# Side-chain replacements in a minibinder against YbeY

The target was the endoribonuclease YbeY from a Verrucomicrobiota bacterium.

Target sequence: MNPALELFNRQRKKRINLAMFRAFAEAAMAQVAQRVRSVALPAEISVVFVSDVRIAAMHRTFLSADGPTDVITFRHGEIVISVETAERQARKFDTSFSHELRLYFVHGLLHLVGLDDLSGDDFQKMAETQEQIVDEVEARAEVRSQQGLAVTPDY

Starting binder sequence: DDDDEVVIRAWIPRRDPNGPLHTVFVEKRLVRDDDTDTVTVTVTYRYRNGGKVVTVTVTVVVVGRTDDDDALLDFLRRRR

The predicted pose of the binder on its target:
Amino acid sequence: MNPALELFNRQRKKRINLAMFRAFAEAAMAQVAQRVRSVALPAEISVVFVSDVRIAAMHRTFLSADGPTDVITFRHGEIVISVETAERQARKFDTSFSHELRLYFVHGLLHLVGLDDLSGDDFQKMAETQEQIVDEVEARAEVRSQQGLAVTPDY
Amino acid sequence: DDDDEVVIRAWIPRRDPNGPLHTVFVEKRLVRDDDTDTVTVTVTYRYRNGGKVVTVTVTVVVVGRTDDDDALLDFLRRRR
């Protein structure tokens, strides 16, 4: 039911716990599939963690835009996330590094299932859905950590 | 004409100071014309401004092959 998920770490600026991110991402994909039935996610989804320099190069090459960005979601199912931008955004919005990575991933998933925050009420619906999914999955991870065997690190 | 066409569609967030993510949709279309050795690059941006959806399209004709052409073809042919 869930897409095949591949994670690639292509940077050394920030430490990333790929196992913890995979656990979040699998749960988030299940939540998206339950909430949005109109369009299926791609059969394969990849997430690539990169530096600001690399995402800016992709931004320019593939999208004709300058500078780094938080995340680029390609329609075929590749989600590219800048860890350096995520760190800056976490500081700017008083969240954690791991929370920003999770938010960017869920944002990408919702676009891949056809939610479009460019129309009327869909903006509010998409923002609410993102927050609900991140919060619910993070709450589940916290319960598991309290049961003694897993730690929810801040990346 | 047997033109090659490559299309990339992607979403990039734009985050307002109050926290919610907004989206810019980008479509980049490359059409190669081997007869003239040119690539026509068309980029369309769609985003919300003041309650309305705005569409901006920019078209450029480039002579010869660029590194962007090669990188784009590799990206579309391989998953990463």
């Amino acid at each position: 039911m869930n897409p095949a998920l591949e994670l690639f770490n292509r940077q050394r600026k920030k430490r990333i716990n790929l196992a913890m991110f995979r656990a979040f991402a699998e749960a988030a994909m299940a939540q998206v599939a339950q909430r949005v039935r109109s369009v299926a996610l791609p059969a394969e989804i990849s997430v690539v963690f990169v530096s600001d320099v690399r995402i800016a190069a992709m931004h320019r090459t593939f999208l004709s835009a300058d500078g780094p960005t938080d995340v680029i979601t390609f329609r075929h199912g590749e989600i590219v996330i800048s860890v350096e931008t995520a760190e800056r955004q976490a500081r700017k919005f008083d969240t954690s590094f791991s929370h920003e990575l999770r938010l960017y991933f869920v944002h990408g998933l919702l676009h891949l299932v056809g939610l479009d925050d460019l129309s009327g009420d869909d903006f509010q619906k998409m923002a609410e859905t993102q927050e609900q999914i991140v919060d619910e999955v993070e709450a589940r991870a916290e319960v598991r950590s309290q049961q003694g065997l897993a730690v929810t690190p801040d990346y | 004409d047997d033109d090659d066409e490559v299309v990339i569609r992607a979403w990039i967030p734009r985050r307002d100071p109050n926290g919610p993510l907004h989206t810019v949709f980008v479509e980049k279309r490359l059409v190669r014309d081997d007869d003239t050795d040119t690539v026509t690059v068309t980029v369309t941006y769609r985003y919300r401004n003041g309650g309305k959806v705005v569409t901006v399209t920019v078209t450029v004709v480039v002579v010869g092959r660029t590194d962007d052409d090669d990188a784009l073809l590799d990206f579309l042919r391989r998953r990463r």

All structures and outcomes were computed, and none was measured in a laboratory.

## Round 1: position 13

With serine in place of the binder's Pro13, computed binding went up sharply. The proline, in the first strand, had rested against target Asp70 and Val71. Serine made backbone-to-backbone hydrogen bonds with both, bonded to target Thr69 through its backbone, and offered its hydroxyl to target His107. Nearby, binder Arg15 gained a backbone bond to target Asp70. Proline lacks an amide hydrogen and restricts the backbone, so its removal probably let the strand pair further along the target. This design became the baseline.

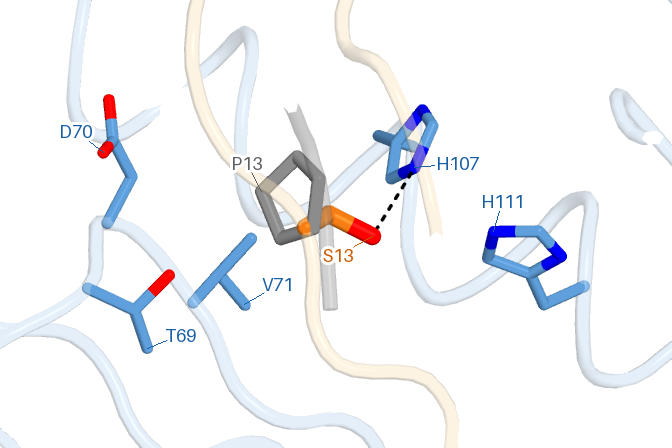
Serine (orange) in place of Pro13 (gray), with target Thr69, Asp70, Val71 and His107 in blue. Here and below, any dashes link polar atoms that lie close in one sampled model; the text counts only contacts that most of the models share.

## Round 2: position 75

Valine in place of Phe75, in the binder's helix, had no clear predicted effect and was not retained. Both side chains touched target Phe62, suggesting that a smaller hydrophobic group could maintain that contact.

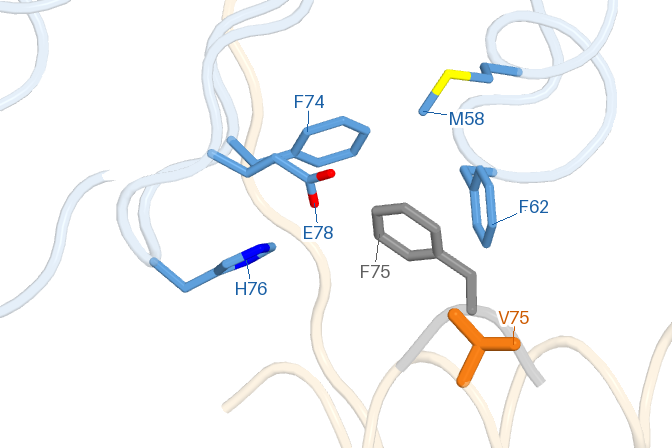
Valine in place of Phe75, with target Phe62, Phe74 and His76.

## Round 3: positions 10 and 15

A binder with threonine in place of Ala10 and tyrosine in place of Arg15 greatly underperformed the baseline in silico and was discarded. Ala10, in the first strand, had lain against target Leu63 and Phe74. Arg15, in the following loop, had formed a salt bridge with target Glu100 and touched target Gln89, Phe93 and Leu103.

The variant could not be placed reliably on the target, so its contacts were unknown. Threonine may have crowded a hydrophobic site, or losing the positive charge may have been costly, but neither replacement was tested alone.

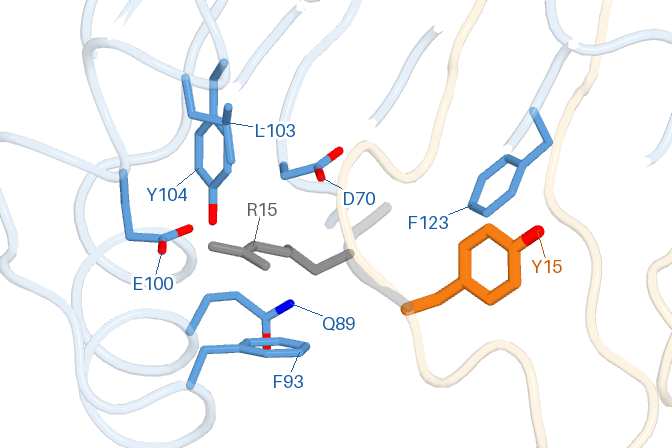
Tyrosine in place of Arg15, with target Asp70, Gln89, Phe93, Glu100 and Leu103.

## Round 4: position 9

Computed binding held steady with glutamine in place of the binder's Arg9, and the baseline stood. This first-strand arginine had paired with the backbone of target Arg75 while bringing like charges together. Glutamine preserved the pairing and added a hydrogen bond, so the repulsion it removed had apparently cost little.

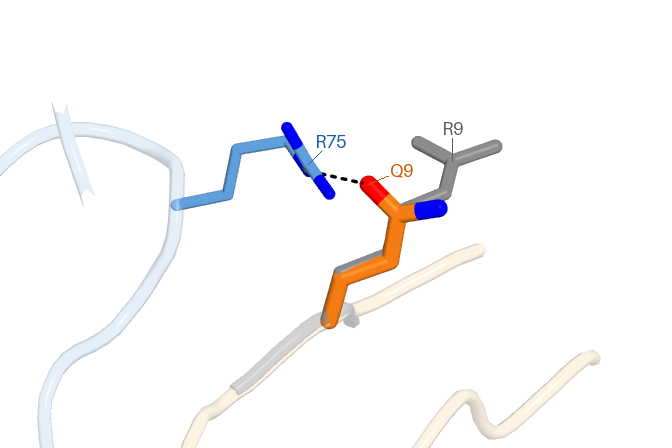
Glutamine in place of Arg9, beside target Arg75.

## Round 5: positions 12 and 71

Threonine in place of Ile12, together with glutamate in place of Ala71, made the binder more likely to bind, by the model. In the first strand, isoleucine had leaned on target His59, Leu63 and Thr69. Threonine, similarly branched but bearing a hydroxyl, stayed against His59 and Leu63 while hydrogen-bonding to His59 and Thr69. In the helix, alanine had only grazed target Thr61 and Phe62, whereas the longer glutamate settled against Thr61.

The new hydrogen bonds offered a plausible explanation, although the contributions of the replacements were not separated. Both were carried into the new baseline.

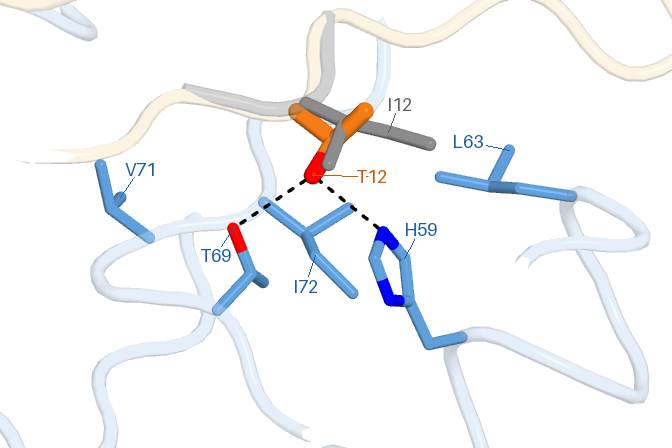
Threonine in place of Ile12, with target His59, Leu63 and Thr69.

## Round 6: position 68

The predicted effect of glutamate in place of the binder's Asp68 was neutral, and aspartate was kept. Despite its extra length, the new helix side chain only brushed target Thr61, as the old one had.

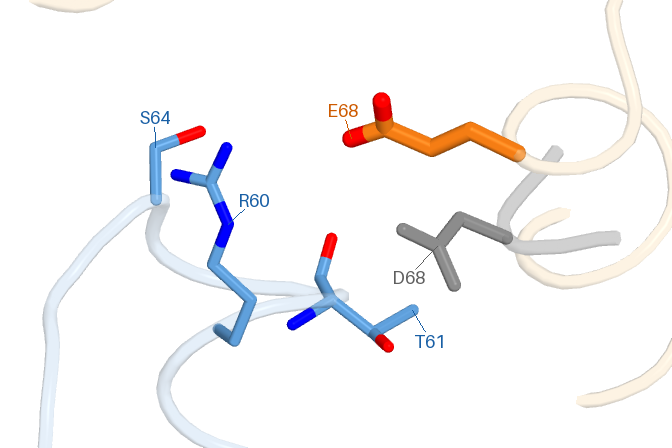
Glutamate in place of Asp68, with target Arg60, Thr61 and Ser64.

## Round 7: positions 9 and 22

With glutamate in place of Arg9 and arginine in place of His22, the binder matched the baseline in silico, and neither was adopted. Glu9 kept the backbone pairing with target Arg75 and formed a salt bridge to it. In the second strand, Arg22 reached target Phe123, where histidine had lacked a stable partner. Losses elsewhere, including the contact of binder Arg15 with target Leu103, may have offset these additions.

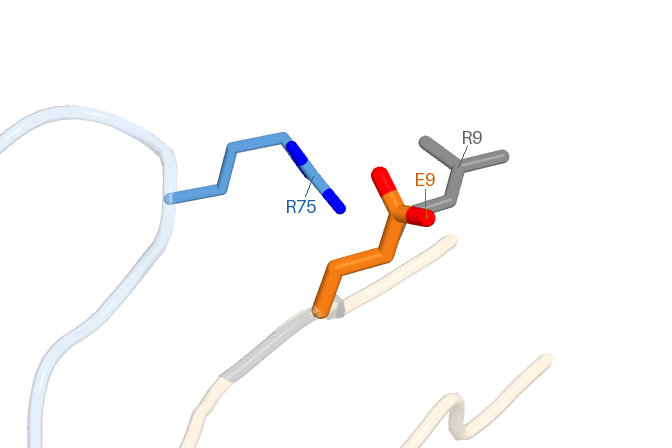
Glutamate in place of Arg9, beside target Arg75.

## Round 8: position 22

On its own, arginine in place of the binder's His22 left computed binding essentially unchanged and was set aside. This time neither residue engaged the target consistently, which cast doubt on the earlier contact with target Phe123.

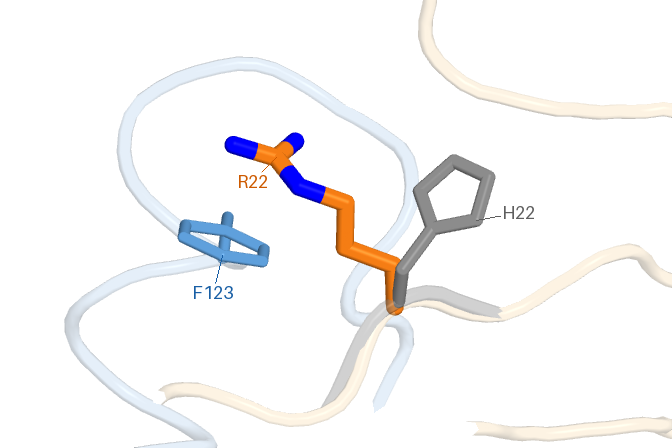
Arginine in place of His22, with target Phe123.

## Round 9: positions 14 and 23

Glutamine in place of Arg14 and serine in place of Thr23 left the binder about as likely to bind, by the model. Gln14, ending the first strand, loosened the contact arginine had made with target Thr69. In the second strand, Ser23 retained threonine's hydrogen bonds to target His107 and Asp117 and also bonded to target His111, suggesting that either hydroxyl suited this polar site. The baseline was kept.

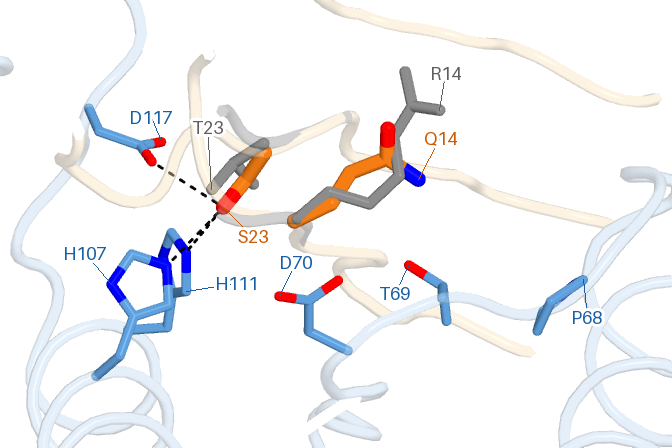
Glutamine in place of Arg14 and serine in place of Thr23, with target Thr69, His107, His111 and Asp117.

## Round 10: position 8

Threonine in place of the binder's Ile8 had little predicted effect and was not carried forward. Both first-strand residues lay against target Phe74, for which threonine's methyl group may have been sufficient.

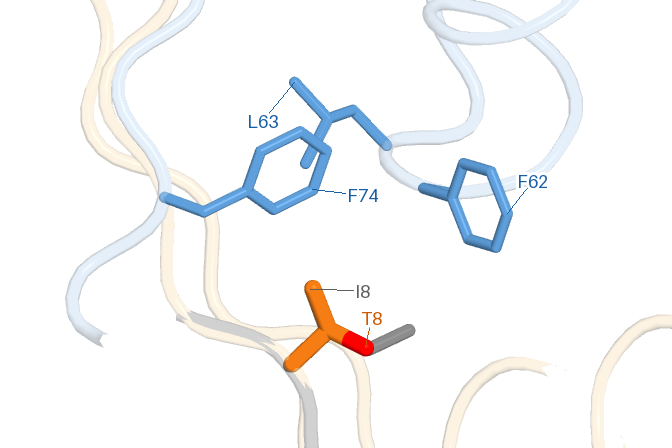
Threonine in place of Ile8, with target Phe62, Leu63 and Phe74.

## Round 11: position 19

Computed binding stayed level with phenylalanine in place of Gly19, in a binder loop, so glycine remained. The ring met target Phe123, where glycine had made no lasting contact, but binder Arg48 lost contact with target Leu118, possibly cancelling any benefit.

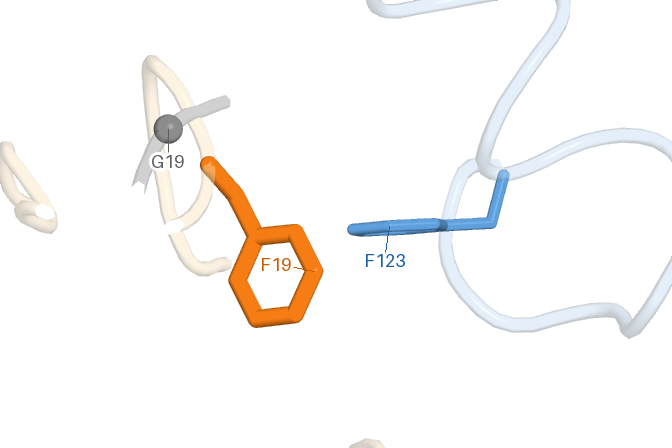
Phenylalanine in place of Gly19, with target Phe123.

## Round 12: position 71

A binder with aspartate in place of Glu71 performed like the baseline in silico and did not displace it. The shorter side chain gave up the contact with target Thr61. That tolerance hinted, without proof, that binder Thr12 had mattered more in round 5.

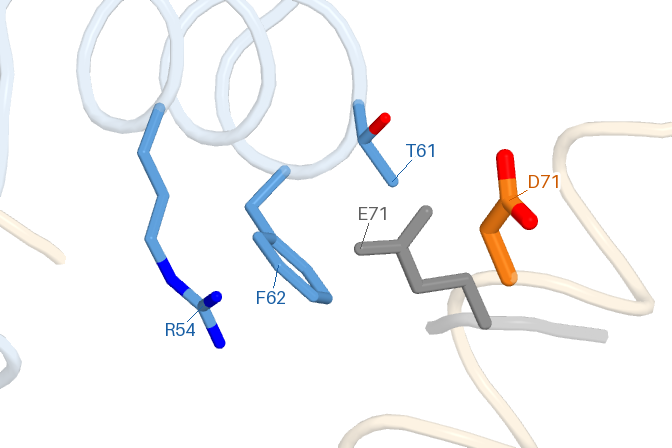
Aspartate in place of Glu71, with target Arg54, Thr61 and Phe62.

## Round 13: position 13

Alanine in place of the binder's Ser13 made no appreciable difference to computed binding, and serine stayed. Alanine touched target His107 without hydrogen-bonding to it, yet preserved the backbone bonds to target Thr69, Asp70 and Val71. The gain in round 1 therefore probably came from the freed backbone rather than the hydroxyl.

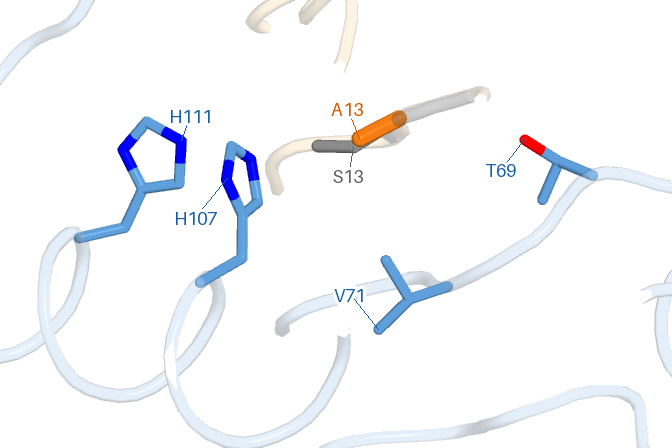
Alanine in place of Ser13, with target Thr69, Val71 and His107.

## Round 14: position 23

For asparagine in place of the binder's Thr23, the predicted effect was neutral, leaving the baseline intact. The amide reproduced threonine's hydrogen bonds to target His107 and Asp117 and also bonded to target His111. Meanwhile, binder Arg46 lost its salt bridge to target Asp116.

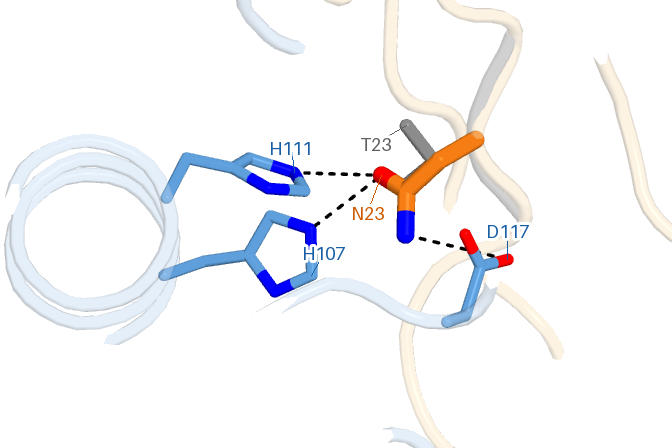
Asparagine in place of Thr23, with target His107, His111 and Asp117.

## Round 15: position 46

By the model, lysine in place of the binder's Arg46 made binding neither more nor less likely, and it was not adopted. This third-strand arginine had formed a salt bridge with target Asp116 and rested on target Leu118. Lysine merely skimmed Leu118, so the bridge appeared dispensable.

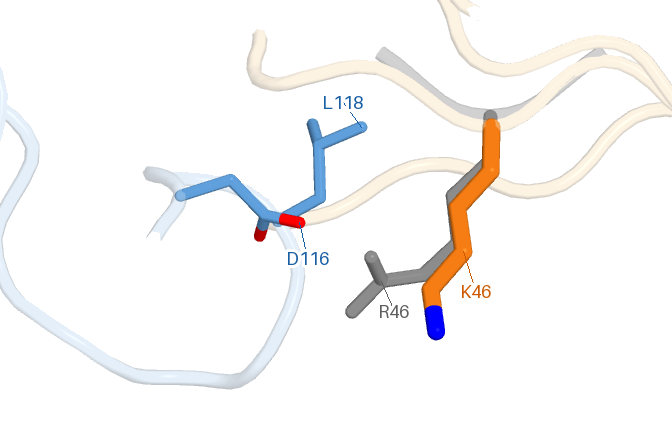
Lysine in place of Arg46, with target Asp116 and Leu118.

## Round 16: position 8

With lysine in place of the binder's Ile8, computed binding went down, and isoleucine was retained. Lysine still touched target Phe74 and added a hydrogen bond to target His76, while contacts elsewhere were lost, including that of binder Phe75 with target Glu78. Similar losses had accompanied neutral rounds, and threonine had been tolerated here, so the likelier cause was a long, charged side chain beside a hydrophobic patch.

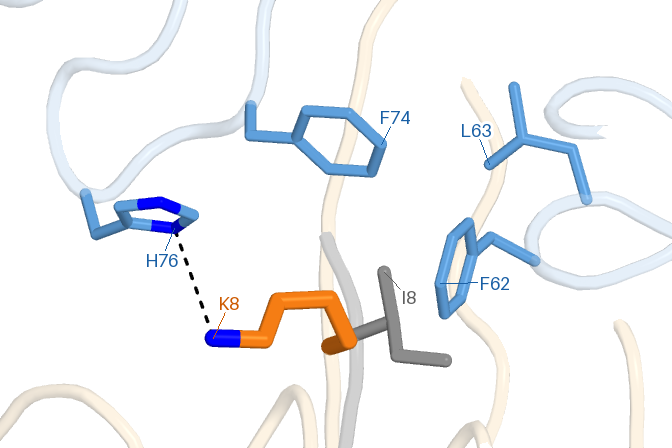
Lysine in place of Ile8, with target Phe62, Leu63, Phe74 and His76.

## Round 17: position 75

Tryptophan in place of the binder's Phe75 performed on a par with the baseline in silico and was not kept. The larger ring still met target Phe62, Phe74 and His76, though no longer Glu78, so extra bulk seemed to fit without helping.

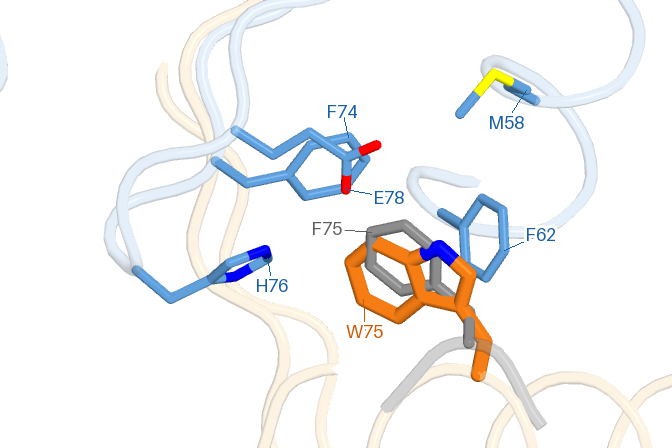
Tryptophan in place of Phe75, with target Phe62, Phe74, His76 and Glu78.

## What the predictions favored

The best design came from round 5 and carried Thr12, Ser13 and Glu71. It far outperformed the starting binder in silico, with a confidently predicted interface.

Final binder sequence: DDDDEVVIRAWTSRRDPNGPLHTVFVEKRLVRDDDTDTVTVTVTYRYRNGGKVVTVTVTVVVVGRTDDDDELLDFLRRRR

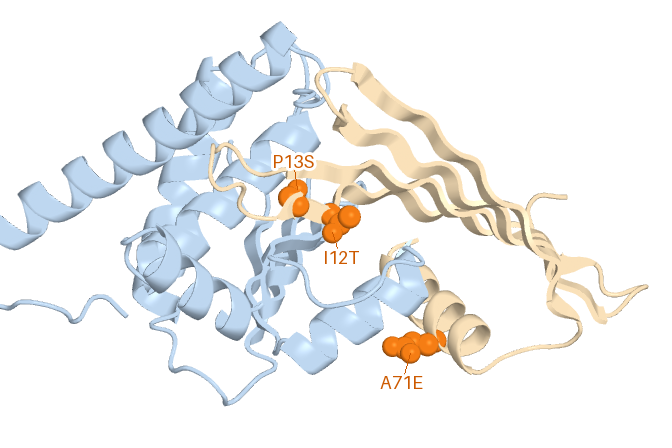
The final complex, with the target pale blue, the binder pale orange and the replaced side chains as orange spheres.

The predictions chiefly favored a first strand whose backbone, at binder positions 9, 11 and 13, paired with the target between Asp70 and Arg75. Position 13 suited a small residue with a free backbone amide, either serine or alanine. Threonine at position 12, tested only alongside Glu71, appeared to complement target His59 and Thr69.

Around this strand, binder position 23 accepted small hydrogen-bonding side chains facing target His107 and Asp117, and position 75 accepted hydrophobic groups of varied size against target Phe62. Position 8 suited uncharged, branched residues beside target Phe74, whereas salt bridges at positions 9 and 46 seemed to matter little. The predictions argued against proline at position 13, lysine at position 8, and exchanging Ala10 and Arg15 together for threonine and tyrosine.